The starting design was a 63-residue helical minibinder set against a bacterial DNA-binding ferritin-like protein, which protects against oxidative damage.

Target sequence: MAKDKDKEKDKEKDKDKGSKINTGINVEDRQQIAEGLSRVLADTYTLYLKTHNFHWNVTGPMFQTLHLMFEEQYNELALAVDAIAERIRALGYPAPATYSEFSKLSSIEETLGVPKAKEMIQLLVEGQEAVVRTARSVFPTADGANDEPTADLLTQRMHIHEKTAWMLRSLLEE

Starting design: SRFSRLSASEREDYAMFLRMLRVAEEHGLSERILRAVAADLKEFGFEGADEALERIRERLRRQ

Predicted starting complex, target first:
Amino acid sequence: MAKDKDKEKDKEKDKDKGSKINTGINVEDRQQIAEGLSRVLADTYTLYLKTHNFHWNVTGPMFQTLHLMFEEQYNELALAVDAIAERIRALGYPAPATYSEFSKLSSIEETLGVPKAKEMIQLLVEGQEAVVRTARSVFPTADGANDEPTADLLTQRMHIHEKTAWMLRSLLEE
Amino acid sequence: SRFSRLSASEREDYAMFLRMLRVAEEHGLSERILRAVAADLKEFGFEGADEALERIRERLRRQ
């Protein structure tokens, strides 16, 4: 009973906040886009942690190379999470920013233990591609609402992640 | 050659270095990463490392 009241109040509060924004995208579309971007944010932050983990824990004869390669990748992801979160805010909604929220929203599984370097690369290919699939799934919502700034952001993310996955996969293939 | 003396694990490492060199040629790795590839190649000491290092040095000079 009390949980239902709190849920309705939170939904009404979110609608009220969104109604003050006057950028030519209605409140219902902004809410759907923000929900989609929240899934992209959770994937991106999860991939950031995974890449950071592998930067710390990689071993083997290519240590210096992979240590720095993973560093460049997670630094790019750090900028990406900021861009995604601030777009959610510009649409009028809070960005999810807790481990619990990311765990619920992300399509990327965490890695327990310390994989060998080749498996780390395989897991990063999977994570890069997962963000692409999530971004692609959100794109029609933004595009259909004429939210060109969000559609452009999603296109940029898909481009970067696909190029990164291609490079990483090339390390695994003859 | 050094390759014939490598263990199975070392042969896999050697193959990974070859793929890294291909990635360096095809994708344009940053200068920091190219220097790290060179350092790892030197420490690993596989056959052809000097030629691979020369290709990396040439790429760095073009930047």

Nothing was assayed; all structures and effects on binding were predicted by a model.

The binder's first helix lay across the target's Pro61, Met62 and the stretch from Trp166 to Glu174, with binder Met20 nestled among target Met62, Thr65, Met69 and Leu171. Its second helix followed the target helix from Gln64 to Glu72. This was the initial working design. Below, residues numbered up to 60 are the binder's, and those from 61 on are the target's.

The first design changed arginine 19 to methionine and valine 23 to isoleucine, both in the first helix. Arg19 had hydrogen-bonded to the target's Leu171 backbone and lain along Leu171 to Glu173; Val23 had touched Met167, Ser170 and Leu171. The predicted call was reduced binding. Ile23 kept those neighbours, but Met19 touched only Leu171, and binder Arg22 lost its bonds to Ser170 and Glu173. A looser polar grip on the target's tail was the likely cause.

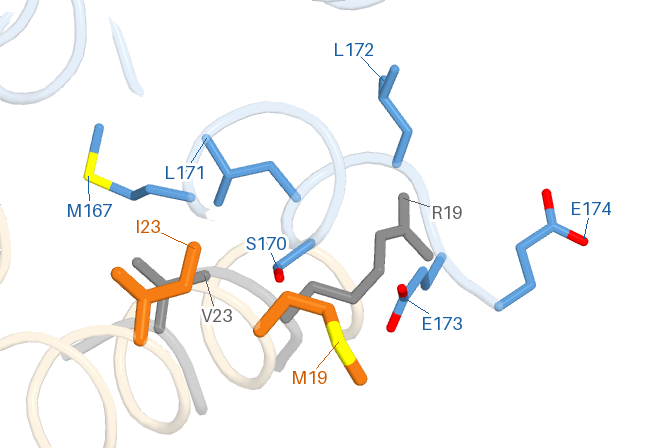
Arginine 19 to methionine and valine 23 to isoleucine near Met167 and Leu171, with old side chains gray, new ones orange and target residues blue. Each close-up shows one of several predicted models, with close polar atoms joined by dashes; the text follows the consensus of the predictions, so the two can differ.

Next came phenylalanine 3 to tyrosine, glutamate 12 to alanine and histidine 27 to phenylalanine. Phe3 had no lasting target contact, Glu12 formed a salt bridge with Lys118, and His27 rested against Trp166 and Met167. The mutant's predicted binding was roughly preserved, and it was not adopted. Phe27 took over the histidine's contacts while the salt bridge disappeared, suggesting that the bridge was dispensable or its loss offset.

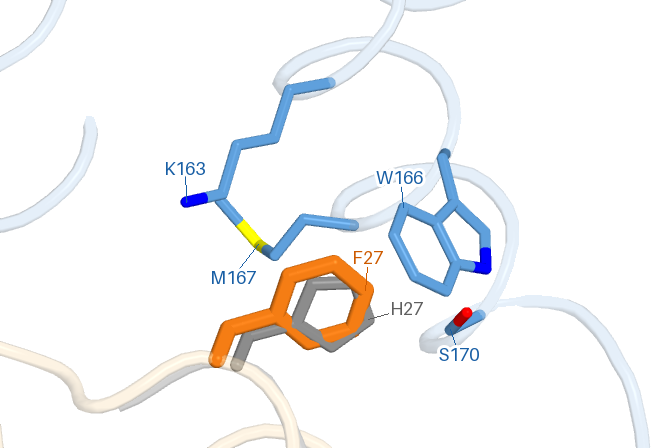
Histidine 27 to phenylalanine, beside target Trp166 and Met167.

Arginine 19 to serine was paired with aspartate 40 to tyrosine. Arg19 had held the target's tail, while Asp40, in the second helix, hydrogen-bonded to the backbone and side chains of Gln64 and Thr65. This variant showed a large loss of predicted affinity. Ser19 still reached Leu171 and bonded to the Glu173 backbone, but Tyr40 merely leaned on Pro61. Its ring probably could not fit where the small carboxylate had sat.

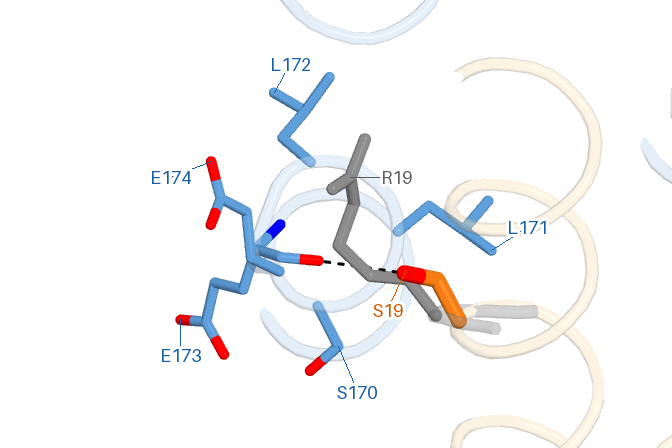
Arginine 19 to serine, with target Ser170 through Glu174.

Another design combined aspartate 13 to tryptophan, histidine 27 to phenylalanine and alanine 36 to glutamate. Asp13 had touched the target's Pro61, His27 its Trp166 and Met167, and Ala36 its Gln64 and Thr65. With these substitutions, modelled binding held about steady, and the working design stayed. The new side chains also reached Met62, Lys163 and Leu68, respectively, but binder Arg32 lost its salt bridge to Glu71 and Met16 left Leu171. Gains and losses may have cancelled.

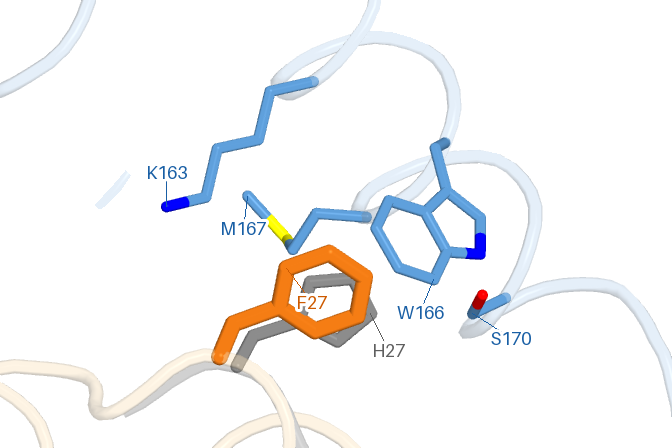
Histidine 27 to phenylalanine, with target Lys163, Trp166 and Met167.

Serine 30 to tyrosine, isoleucine 33 to methionine and aspartate 40 to alanine followed. Ser30, in a loop, had hydrogen-bonded to target Glu72, Ile33 had sat against Leu68, Met69 and Glu72, and Asp40 had held Gln64 and Thr65. The model expected binding to fall sharply. It could not place the binder reliably, so the new contacts were unknown; removing polar anchors at both ends of the second helix was a plausible cause.

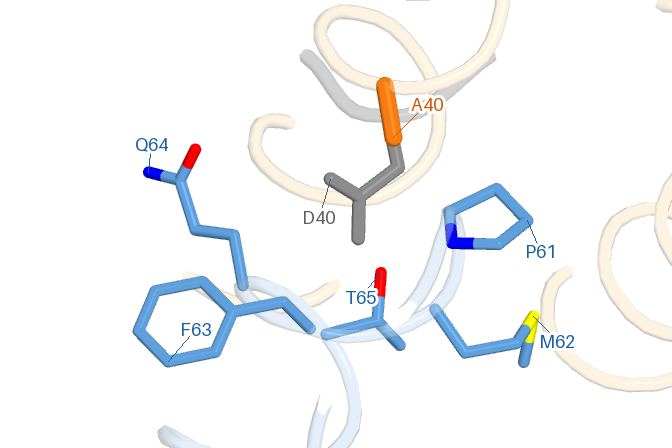
Aspartate 40 to alanine, with target Pro61 through Thr65.

The next design took aspartate 13 to phenylalanine, isoleucine 33 to valine and aspartate 40 to asparagine, at positions facing the target's Pro61, Leu68 and Gln64, respectively. The prediction was for greatly reduced binding. Phe13 stayed on Pro61, Val33 no longer reached Glu72, and Asn40 retained only its bonding to the Thr65 side chain. Since asparagine is nearly aspartate's size, the carboxylate itself seemed to matter, though the shorter Val33 may have contributed.

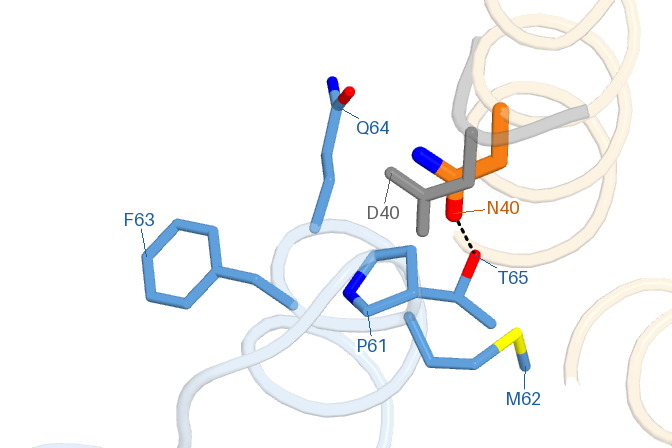
Aspartate 40 to asparagine, beside target Gln64 and Thr65.

Glutamate 12 to lysine, aspartate 13 to serine and arginine 19 to tyrosine altered first-helix residues that had met the target's Lys118, Pro61 and tail. The variant's predicted affinity dropped steeply. Ser13 kept Pro61, Lys12 lost the salt bridge, and Tyr19 bonded to the backbone of Glu173 and Glu174 instead of Leu171. Alanine had been tolerated at 12, so repulsion from Lys118 or the rearranged tail contacts seemed likelier causes than the missing bridge.

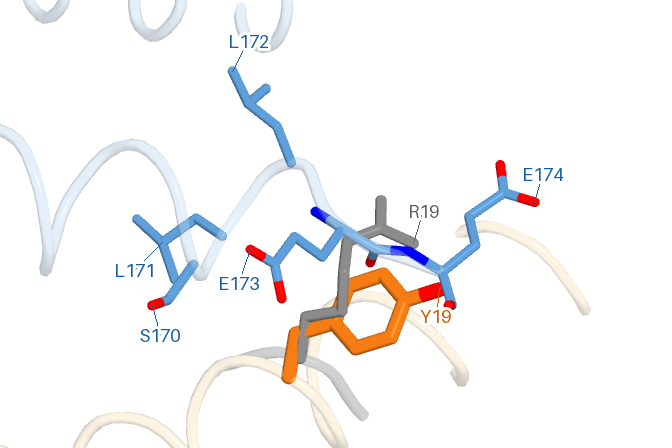
Arginine 19 to tyrosine, near target Leu171, Glu173 and Glu174.

Arginine 19 to glutamate and valine 23 to leucine revisited the pair that flanked target Leu171. With these changes, computed binding weakened greatly. Glu19 touched Ser170 and Leu171 without the backbone bond, Leu23 traded Met167 and Leu171 for Trp166, and binder Arg22 again let go of Ser170 and Glu173. A negative charge probably suited the acidic tail poorly, and leucine may have been too bulky for valine's place.

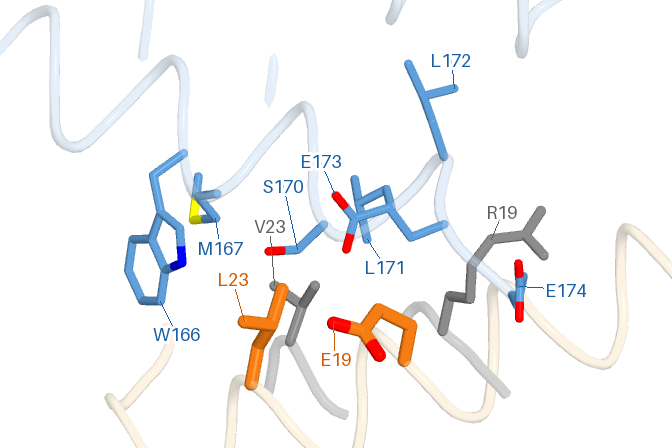
Arginine 19 to glutamate and valine 23 to leucine, with target Trp166, Ser170 and Leu171.

Methionine 16 to glycine was tried with histidine 27 to phenylalanine and alanine 52 to leucine. Met16 had touched target Met62, Lys118 and Leu171, His27 had met Trp166 and Met167, and Ala52, in the third helix, had no regular target partner. The model expected binding to rise, and this became the working design. Gly16 only grazed Met62, Phe27 kept the same neighbours, and Leu52 stayed off the target, so the contacts did not explain the gain. Phenylalanine may have suited the hydrophobic patch, or leucine firmed up the fold, but no substitution was isolated.

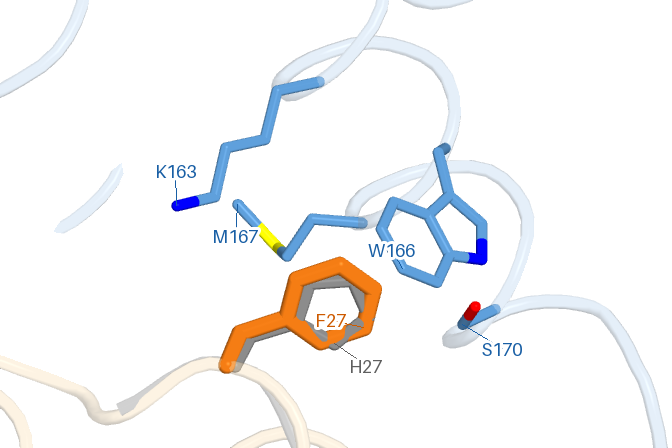
Histidine 27 to phenylalanine, among target Lys163, Trp166, Met167 and Ser170.

Onto that background went valine 37 to leucine and glycine 48 to aspartate. Val37, in the second helix, had met target Thr65 through packing and a backbone hydrogen bond; Gly48 lay in a loop off the interface. The mutant's predicted binding was enhanced, and both substitutions joined the working design. Leu37 kept the Thr65 contacts and Asp48 made none, while binder Ala36 gained Leu68 but lost its Thr65 bond, and Asp40 and Phe44 left Pro61. The helix may have settled more favorably, though the contacts gave no clear explanation.

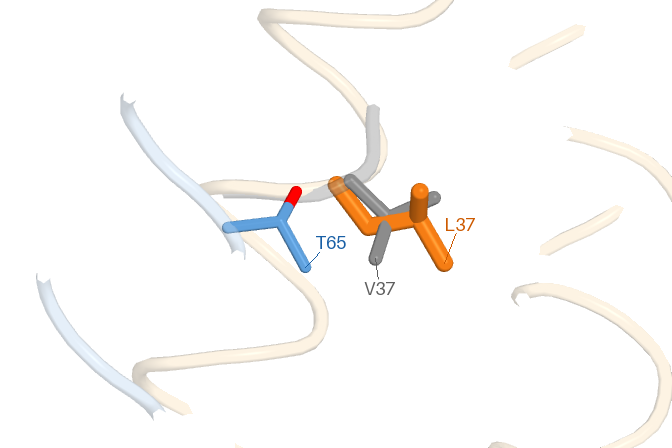
Valine 37 to leucine, beside target Thr65.

Then came aspartate 13 to glutamate, alanine 39 to serine and isoleucine 56 to valine. Asp13 had rested on target Pro61, Ala39 had brushed Gln64, and Ile56 lay off the interface in the third helix. The variant came out near parity in predicted affinity and was not kept. Each new residue behaved like its predecessor, as seemed reasonable for conservative changes at the margins.

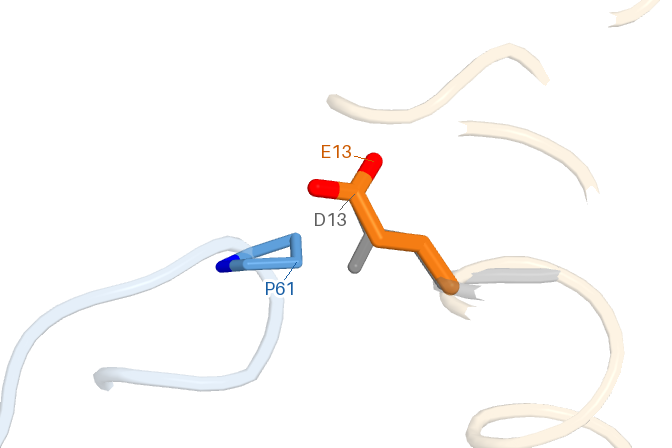
Aspartate 13 to glutamate, beside target Pro61.

Arginine 22 to serine was combined with serine 30 to leucine. Arg22 had hydrogen-bonded to the target backbone at Ser170 and Glu173, and Ser30 to Glu72. With this pair, predicted binding weakened severely, and no dependable placement emerged. Serine was probably too short to reach the tail, and leucine's side chain cannot hydrogen-bond, but either change could have dominated.

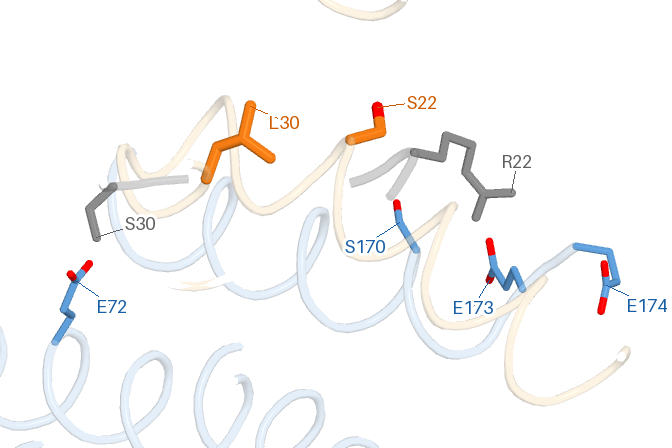
Arginine 22 to serine and serine 30 to leucine, laid onto the working design's pose near target Glu72, Ser170 and Glu173.

The following design changed phenylalanine 17 to isoleucine and aspartate 40 to arginine. Phe17, in the first helix, had covered target Pro61 and Met62, next to Asp40's site on Gln64 and Thr65. The model expected a large fall in binding. Ile17 kept only Met62, and Arg40 turned to Pro61 and its backbone. A long, positive hydrogen-bond donor was presumably a poor substitute for a compact acceptor.

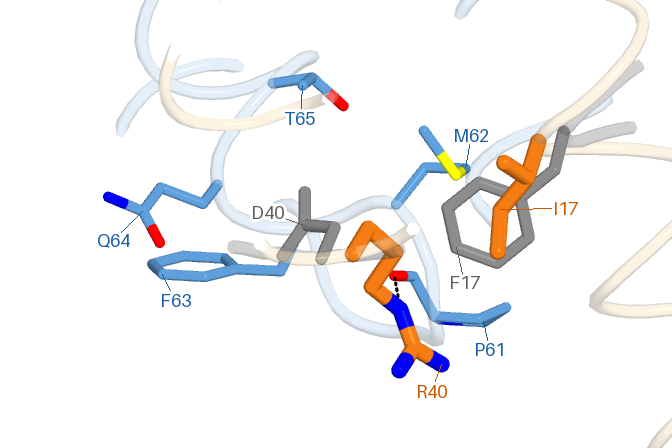
Aspartate 40 to arginine and phenylalanine 17 to isoleucine, with target Pro61 through Thr65.

Phenylalanine 17 to tyrosine and aspartate 40 to glutamate changed those same sites, alongside phenylalanine 27 to histidine over target Trp166 and Met167. The predicted call was reduced binding. Tyr17 added a bond to the Pro61 backbone, His27 kept its neighbours, and Glu40 bonded to the backbone from Phe63 to Thr65. However, binder Leu29, Ala36 and Leu37 lost packing against Met69, Leu68 and Thr65, respectively. Glutamate's extra length may have nudged the helix away, although the ring changes could also have cost something.

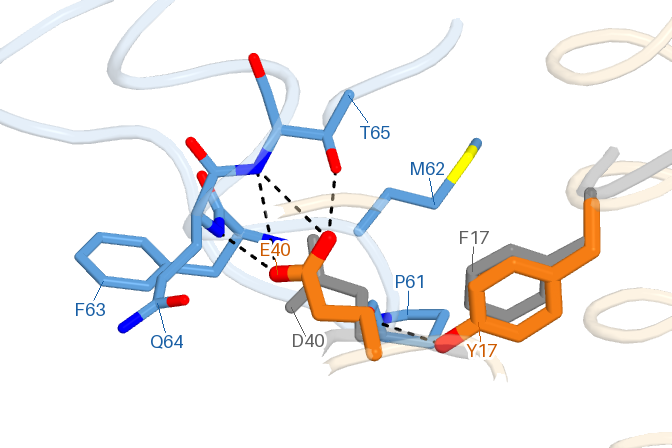
Aspartate 40 to glutamate and phenylalanine 17 to tyrosine, with target Pro61 through Thr65.

Arginine 22 to tryptophan and aspartate 40 to histidine replaced residues that had bonded to the target's tail and to Gln64 and Thr65, respectively. The mutant's modelled binding was greatly diminished. Trp22 lay against Ser170 and His40 against Pro61 and Met62, both without hydrogen bonds. Ring packing apparently could not make up for the polar contacts.

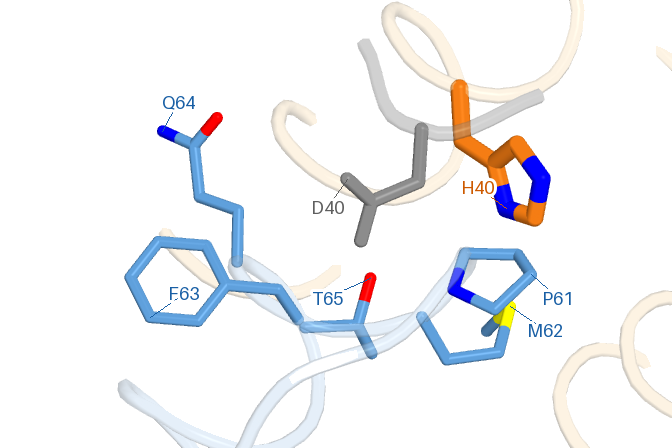
Aspartate 40 to histidine, near target Pro61, Met62 and Thr65.

Glutamate 12 to lysine, phenylalanine 27 to tyrosine and isoleucine 33 to lysine came together. Glu12 had paired with target Lys118, Phe27 had covered Trp166 and Met167, and Ile33 had lain against Leu68, Met69 and Glu72. The variant suffered a large predicted affinity loss, and its position on the target was uncertain. Burying a charge at 33 was a plausible cause, as was repulsion between Lys12 and the target's Lys118.

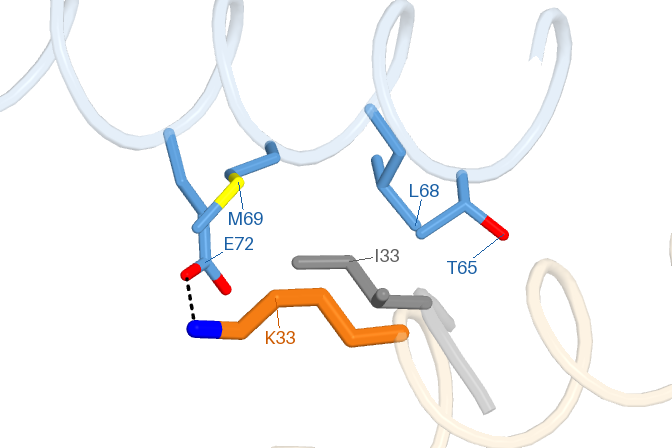
Isoleucine 33 to lysine, among target Thr65, Leu68, Met69 and Glu72.

Valine 23 to alanine was joined by alanine 38 to tyrosine and leucine 60 to isoleucine, in the second and third helices. Only Val23 had consistently touched the target, at Met167, Ser170 and Leu171. With these substitutions, predicted binding held roughly steady, and the working design stayed. Ala23 just skimmed those residues, Tyr38 and Ile60 remained off the target, and binder Asp40 and Phe44 regained Pro61. Close packing at 23 seemed either dispensable or compensated.

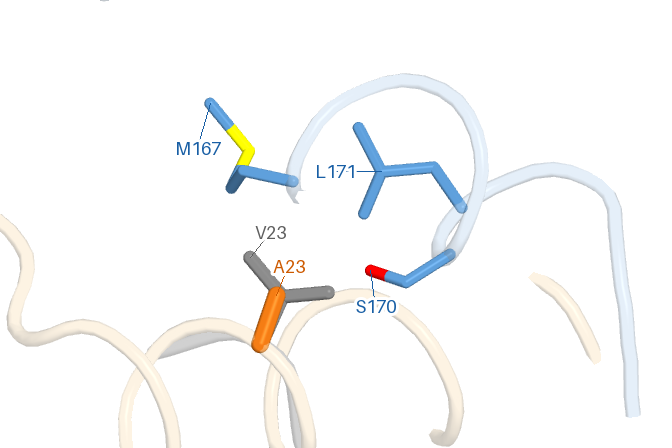
Valine 23 to alanine, beside target Met167, Ser170 and Leu171.

The best design overall carried methionine 16 to glycine, histidine 27 to phenylalanine, valine 37 to leucine, glycine 48 to aspartate and alanine 52 to leucine. It was predicted to bind better than the start, with a confidently modelled interface.

Final design: SRFSRLSASEREDYAGFLRMLRVAEEFGLSERILRALAADLKEFGFEDADELLERIRERLRRQ

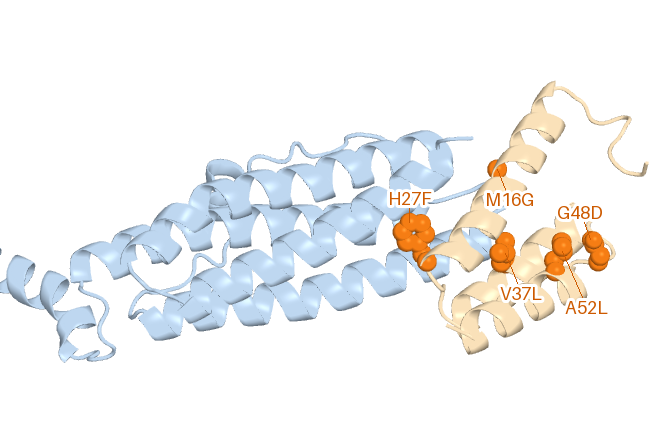
The final complex, with the target pale blue, the binder pale orange and side chains that differ from the start as orange spheres.

The predictions favored a hydrophobic centre held between polar anchors. The best-supported anchor was binder Asp40, a short carboxylate against target Gln64 and Thr65: every design replacing it fared worse, the one with glutamate least so. They also favored Arg19 and Arg22 along the backbone of the target's acidic tail, and small, polar Ser30 beside Glu72. Substitutions always came in groups, so these assignments remained inferences.

In the centre, the favored binder placed Phe17 on Pro61 and Met62, the never-varied Met20 between the target helices, Phe27 on Trp166 and Met167, Ile33 on Leu68 and Met69, and Leu37 on Thr65. Position 13 tolerated varied side chains, and 16 did not need one. Both predicted gains included a change off the interface, which made the binder's own fold worth exploring. The predictions argued against designs with lysine at 12 or 33, anything larger than valine at 23, or bulk in place of the anchoring hydrogen bonds.